Designing a minibinder for a NUDIX domain-containing protein

The target is an Actinomycetes NUDIX domain-containing protein, or possibly one domain of it.

Target sequence: VVLPYDTGRGRVLLTRQFRYPAYVNDHPDGMLVEAAAGLLDADDPTAAVRRESAEELGVTLGPLTRVLAAYMSPGSVTERLHFFAAPYTPADRTGPGGGLEEDGEDIEVLEVPFSEALAMTRDGRIADGKTILLLQWAALDGPFAPGAGAA

Starting binder: DHELIRQAREIVRQYRYGEISFAELTDNLFDLFDAFGEPISRIATSKKGDLRIKDSQGNQLLFENIKKV

Computed backbone of the complex, before any changes:
Amino acid sequence: VVLPYDTGRGRVLLTRQFRYPAYVNDHPDGMLVEAAAGLLDADDPTAAVRRESAEELGVTLGPLTRVLAAYMSPGSVTERLHFFAAPYTPADRTGPGGGLEEDGEDIEVLEVPFSEALAMTRDGRIADGKTILLLQWAALDGPFAPGAGAA
Amino acid sequence: DHELIRQAREIVRQYRYGEISFAELTDNLFDLFDAFGEPISRIATSKKGDLRIKDSQGNQLLFENIKKV
Repeated sequence: VVLPYDTGRGRVLLTRQFRYPAYVNDHPDGMLVEAAAGLLDADDPTAAVRRESAEELGVTLGPLTRVLAAYMSPGSVTERLHFFAAPYTPADRTGPGGGLEEDGEDIEVLEVPFSEALAMTRDGRIADGKTILLLQWAALDGPFAPGAGAA
Repeated sequence: DHELIRQAREIVRQYRYGEISFAELTDNLFDLFDAFGEPISRIATSKKGDLRIKDSQGNQLLFENIKKV
């Protein structure tokens, strides 16, 4: 899972896509706002994150920061998610993203002011747990934390 | 506001005809809406070439087929 951020403009990149379990639980249109996620393999997780970001988001990432690893639903799911953040600049946005055509992906890429994205985690417009974690981490201890630029 | 929409259409046209980059498209739209006092809450793009702008008051503006010519 990766959160691309631009502190100079106060923006983050997220995705929006249909999630059938959310749809059947009456989430509006079944559309969830999420941080970009993909499978990390053990061979080169950094390269995997960069490849997924280029494909899904249309962005070339700067240096990756490992944020944490966490279980999201350990009573039901054995998967541990690995969380990253990385800077981007306007020049790093090479296109609209949305995934590869041959993969049948139908993803919207959102560029969102960080203050708005954080507000969305608090009022339920963002209801995805991994995404709430990353956005609130970014505000508490990450690139948008108070004093992050004061060092 | 019809002037905001007219200027947004011009920025999208500039992108379609290769006058500005994708990064300039989104950044210029953010700046335009800020100048009109209608800040953008998000810009959404997709591989189909749709661009959707949502402002802070919940109004939406859709541009279809924005792929470069």

All structures and binding effects here come from computation, not measurement.

Q: The starting binder is the first reference. Is predicted binding tighter or looser after mutating A to L at position 23 and F to E at position 30?

A: Much looser. In the binder's second helix, A23 touches target P90, and F30 lies against target R11, E111 and P113. The variant cannot be placed reliably. Trading an aromatic ring for a negative charge beside E111 is a plausible cause, though neither mutation is tested alone.

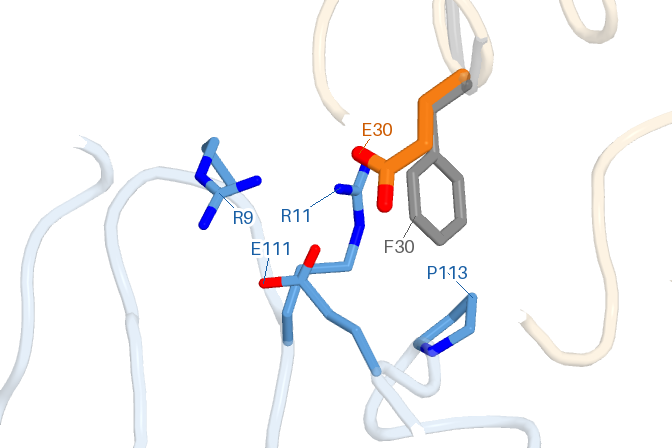
F to E at position 30, overlaid on the reference pose near target R11, E111 and P113, with old side chains gray, new ones orange and target residues blue. Dashes in these pictures mark polar contacts in a single prediction; only those that persist from model to model count as bonds in the text.

Q: Does A to R at position 44 raise predicted binding?

A: It doesn't; it lowers it sharply. A44, on the binder's first strand, sits against target E108. Arginine could in principle pair with that glutamate, but no dependable pose emerges, suggesting too little room.

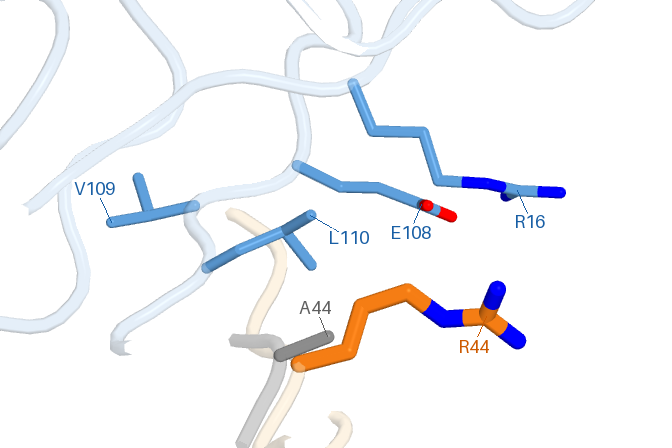
A to R at position 44, near target E108 and L110.

Q: I need a binder at least as good as the reference. Is K to E at position 47 predicted to clear that bar?

A: No, it falls short. The binder's loop residue K47 rests on target G98 and E101 and hydrogen-bonds to the E105 backbone. Glutamate cannot donate that bond and is probably repelled by this acidic loop. The variant's placement is uncertain.

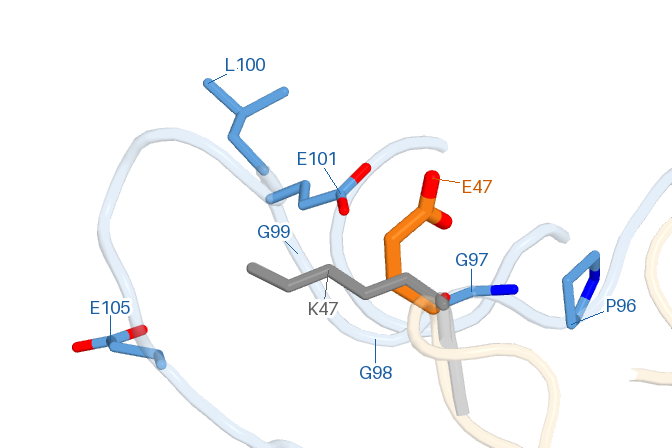
K to E at position 47, near target G98, E101 and E105.

Q: Could A to F at position 23 give the binder a tighter hold?

A: No, the predicted hold stays similar. The ring keeps alanine's contact with target P90 and also reaches R9. Bulk seems tolerated here, which points toward glutamate at position 30 as the first trial's problem.

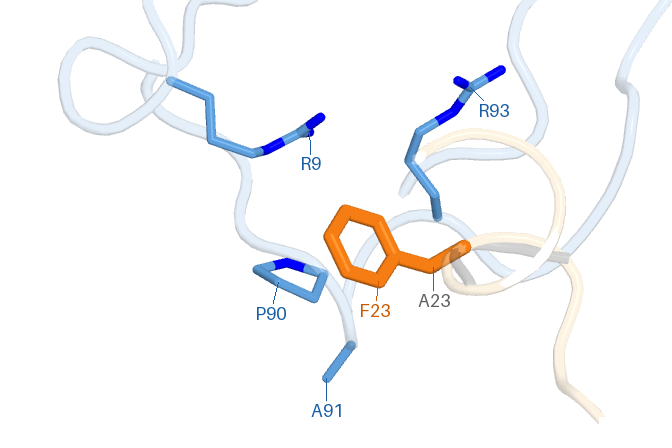
A to F at position 23, near target R9 and P90.

Q: Tighter or looser binding after R to Y at position 42 and K to R at position 47?

A: Much tighter, as predicted, and this variant becomes the reference. On the binder's first strand, R42 touches target L110 but lies near the like-charged R16. Tyrosine removes that likely repulsion and covers both L110 and V112. Binder R47 keeps lysine's contacts and adds a hydrogen bond to the target's G98 backbone. Elsewhere, binder S41 gains a hydrogen bond to target E116 and binder A44 reaches target L110, although binder R52 now lies near target R16. The credit cannot be divided between the mutations.

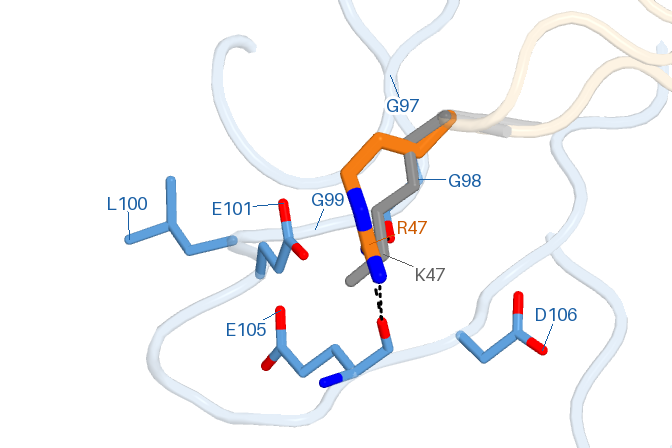
K to R at position 47, near target G98, E101 and E105.

Q: Do D to E at position 27 and R to K at position 47 raise predicted binding?

A: They don't; binding is about flat. The binder's helical D27 forms salt bridges with target R9 and R11, whereas E27 only grazes R9 and P90. Binder K47 gives up arginine's backbone hydrogen bonds and skims the target loop. These losses don't explain the level result, which hints that Y42 matters more to the previous gain.

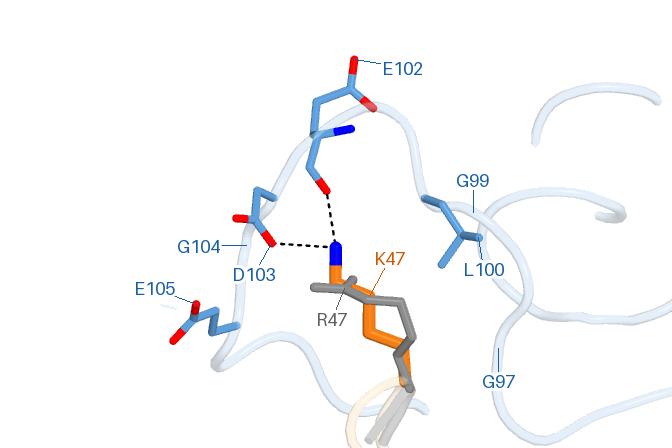
R to K at position 47, beside the target loop from G97 to E105.

Q: Is a variant with Y to R at position 42 and A to E at position 44 expected to match the reference?

A: No, it falls far short, with no trustworthy pose. The binder loses the ring covering target L110 and V112, regains a positive charge near R16, and puts a negative one beside E108. Either mutation could be responsible.

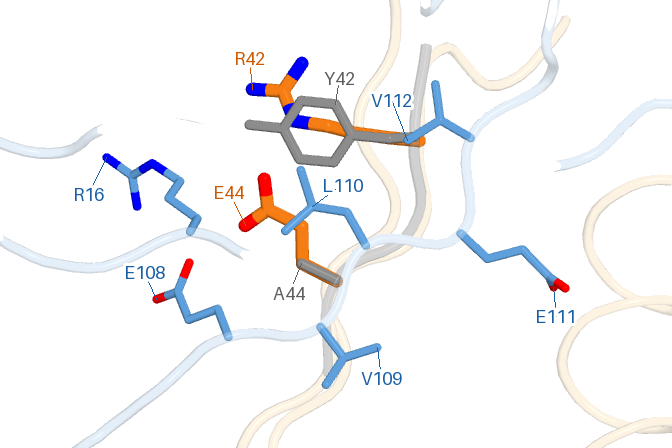
Y to R at position 42 and A to E at position 44, near target R16, E108, L110 and V112.

Q: Could F to G at position 22 and R to V at position 52 tighten the hold?

A: No, the modelled hold is far looser and the pose unresolved. Binder F22 leans on target R93; glycine removes that ring and may destabilize the second helix. R52, on the binder's second strand, forms a salt bridge with target E108 that valine cannot make. Relieving its repulsion with target R16 apparently does not compensate.

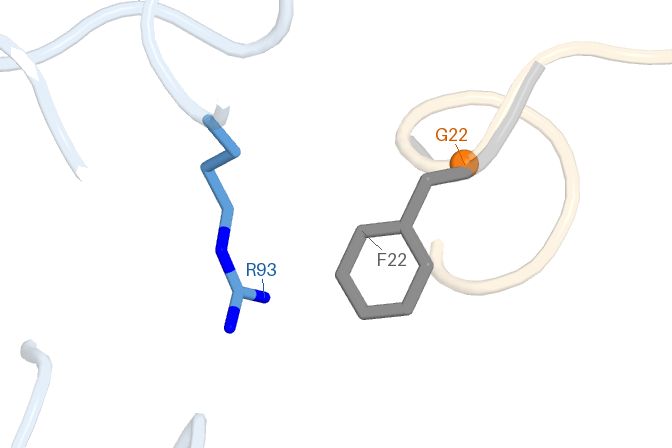
F to G at position 22, overlaid on the reference pose near target R93.

Q: Is computed binding tighter or looser after I to M at position 43 and A to V at position 44?

A: Far looser. Binder M43 keeps the backbone hydrogen bond to target E111, and V44 still meets E108 and L110. Binder Y42 even reaches target M120. The contacts don't explain the drop, though branched valine may crowd the paired strands.

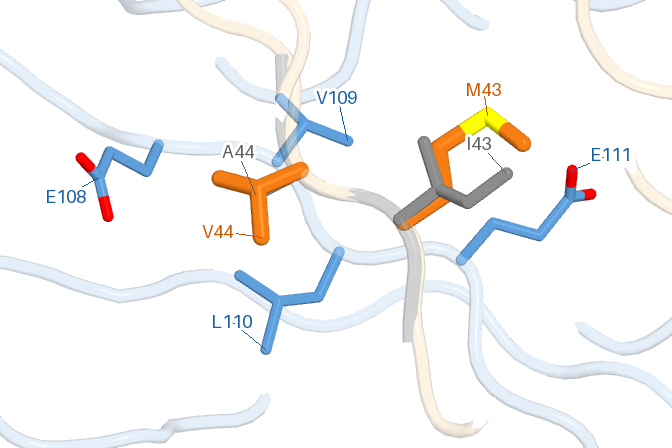
I to M at position 43 and A to V at position 44, beside target E108 through E111.

Q: Does F to Y at position 30 raise binding?

A: It doesn't; predicted binding hardly moves. The binder's ring stays against target R11 and P113, while its contact with E111 becomes a backbone hydrogen bond. Either aromatic side chain seems to suit this patch.

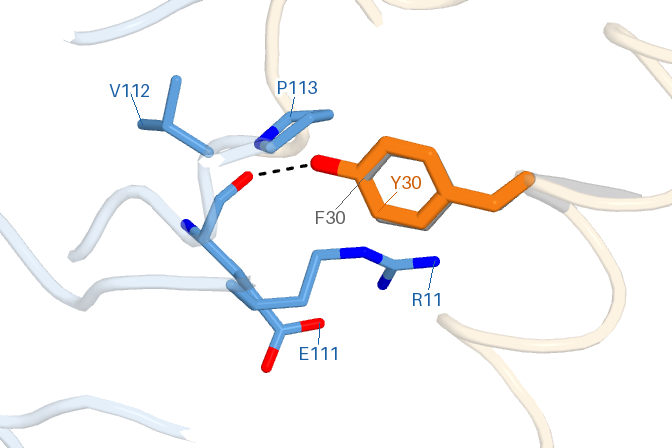
F to Y at position 30, near target R11, E111 and P113.

Q: Do D to E at position 27 and F to L at position 30 keep predicted binding at least level?

A: No, it falls far short. Binder E27 touches target P90 but loses the salt bridges, and L30 retains only target R11. Binder S41 also leaves target E116, and binder R47 loses its bond to target G98. Since E27 is tolerated in an earlier pairing, the missing ring is the likelier cause.

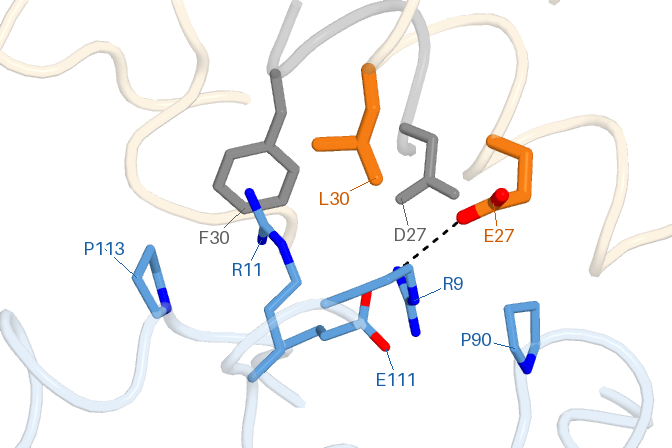
D to E at position 27 and F to L at position 30, near target R9, R11, P90 and P113.

Q: Could T to I at position 26 and I to M at position 43 give a tighter hold?

A: No, the expected hold stays similar. The binder's helical T26 hydrogen-bonds to target E111, while isoleucine merely brushes R11, R93 and E111. Binder D27 no longer sits near that like-charged glutamate, perhaps offsetting the loss. Binder M43 preserves its backbone bond, and its tolerance here implicates V44 in the earlier drop.

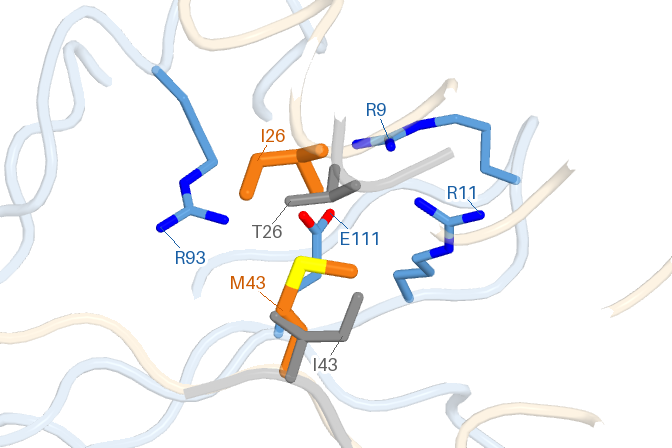
T to I at position 26 and I to M at position 43, near target R11, R93 and E111.

Q: Tighter or looser binding after S to I at position 41?

A: Far looser, in the prediction. S41, on the binder's first strand, hydrogen-bonds to target E116. Isoleucine has no hydroxyl and only just reaches P113, while binder A44 loses target L110. A small polar side chain appears to fit better.

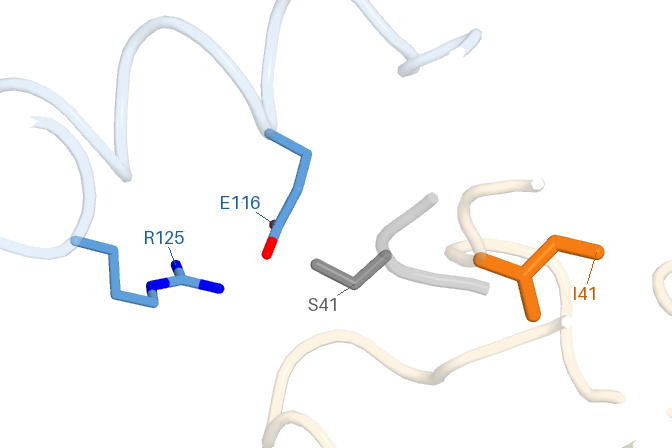
S to I at position 41, near target E116 and R125.

Q: Do T to V at position 26 and S to N at position 46 raise predicted binding?

A: They do, giving a new reference. Binder V26 loses the hydrogen bond to target E111. On the first strand, N46 lightly touches target P96 and I107, as serine does, plus G97. Neighboring binder R47 exchanges its bond to target G98 for a backbone-to-backbone bond with G97. Better seating against this loop may explain the gain, but neither mutation is isolated.

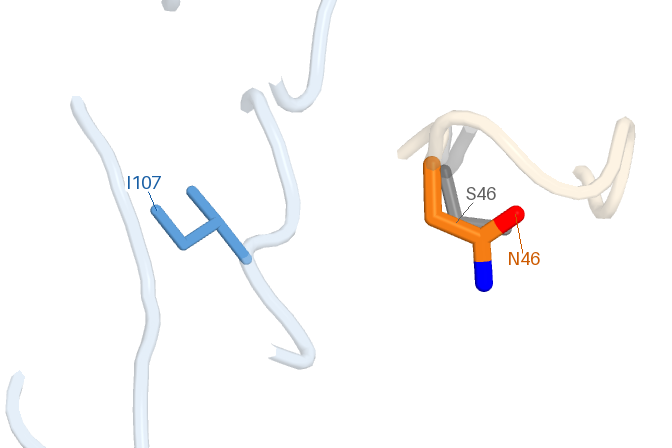
S to N at position 46, near target I107.

Q: Does the variant with I to L at position 40 and A to I at position 44 measure up to the reference?

A: No, it is predicted to fall far short. Either residue at the binder's loop position 40 just skims target P113, and I44 retains E108 and L110. However, binder F30 loses target E111, and binder R47 trades its bond with target G97 for G98 and D106 contacts. As with valine, extra bulk at position 44 may shift the strand.

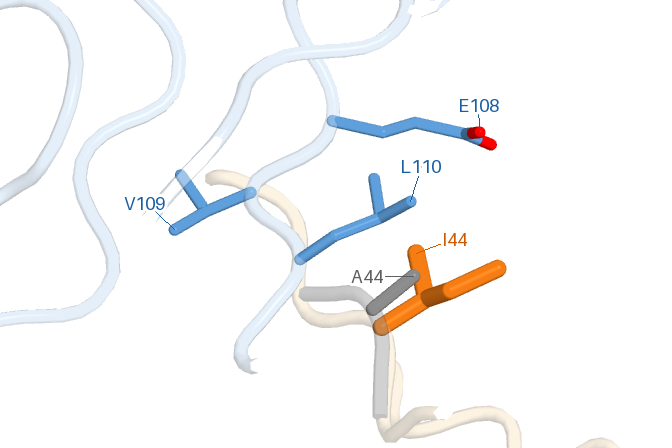
A to I at position 44, near target E108 and L110.

Q: Could F to H at position 63 give a tighter hold?

A: Yes, a tighter predicted hold, and the mutation is kept. Neither side chain, on the binder's third strand, consistently contacts the target. Elsewhere, the backbone of binder S56 gains a hydrogen bond to target R125, and binder R52 no longer lies near target R16. The effect is presumably indirect.

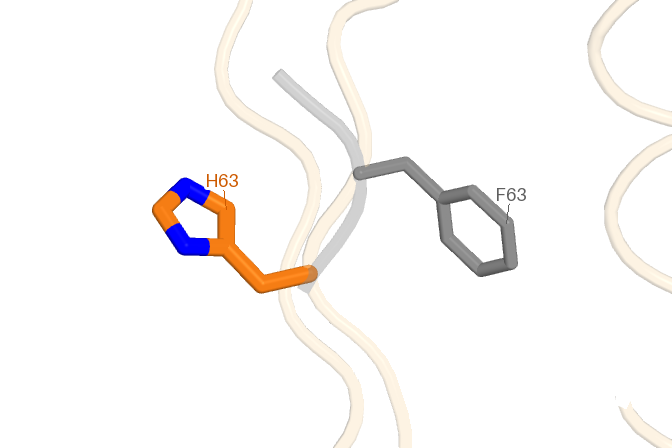
F to H at position 63, with no target residue close enough to draw.

Q: Which design is best overall?

A: This last variant, carrying V26, Y42, N46, R47 and H63. It is predicted to bind far better than the starting binder, with a confidently modelled interface.

Final binder: DHELIRQAREIVRQYRYGEISFAELVDNLFDLFDAFGEPISYIATNRKGDLRIKDSQGNQLLHENIKKV

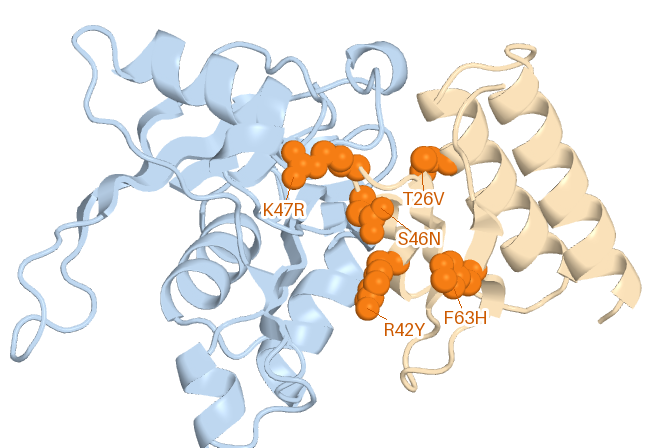
The final complex, with the target pale blue, the binder pale orange and mutated side chains as orange spheres.

Q: What does this target want from a binder?

A: The predictions favor a strand whose backbone at positions 43 and 45 pairs with target E111 and V109. Along it, they favor serine at 41 for target E116, tyrosine at 42 over L110 and V112, and alanine at 44. Position 47 prefers a positive side chain for the acidic loop, and binder K48 and R52 pair with target D106 and E108.

On the helix, they favor an aromatic ring at 30 against target R11 and P113, and retain F22 against R93. Binder D27 bridges target R9 and R11 but appears less essential, while positions 23 and 26 tolerate change. Histidine is favored at 63, away from the interface.

The predictions argue against anything larger than alanine at 44, isoleucine at 41, glutamate at 47 and losing the ring at 30. Arginine at 42, near target R16, also looks best avoided.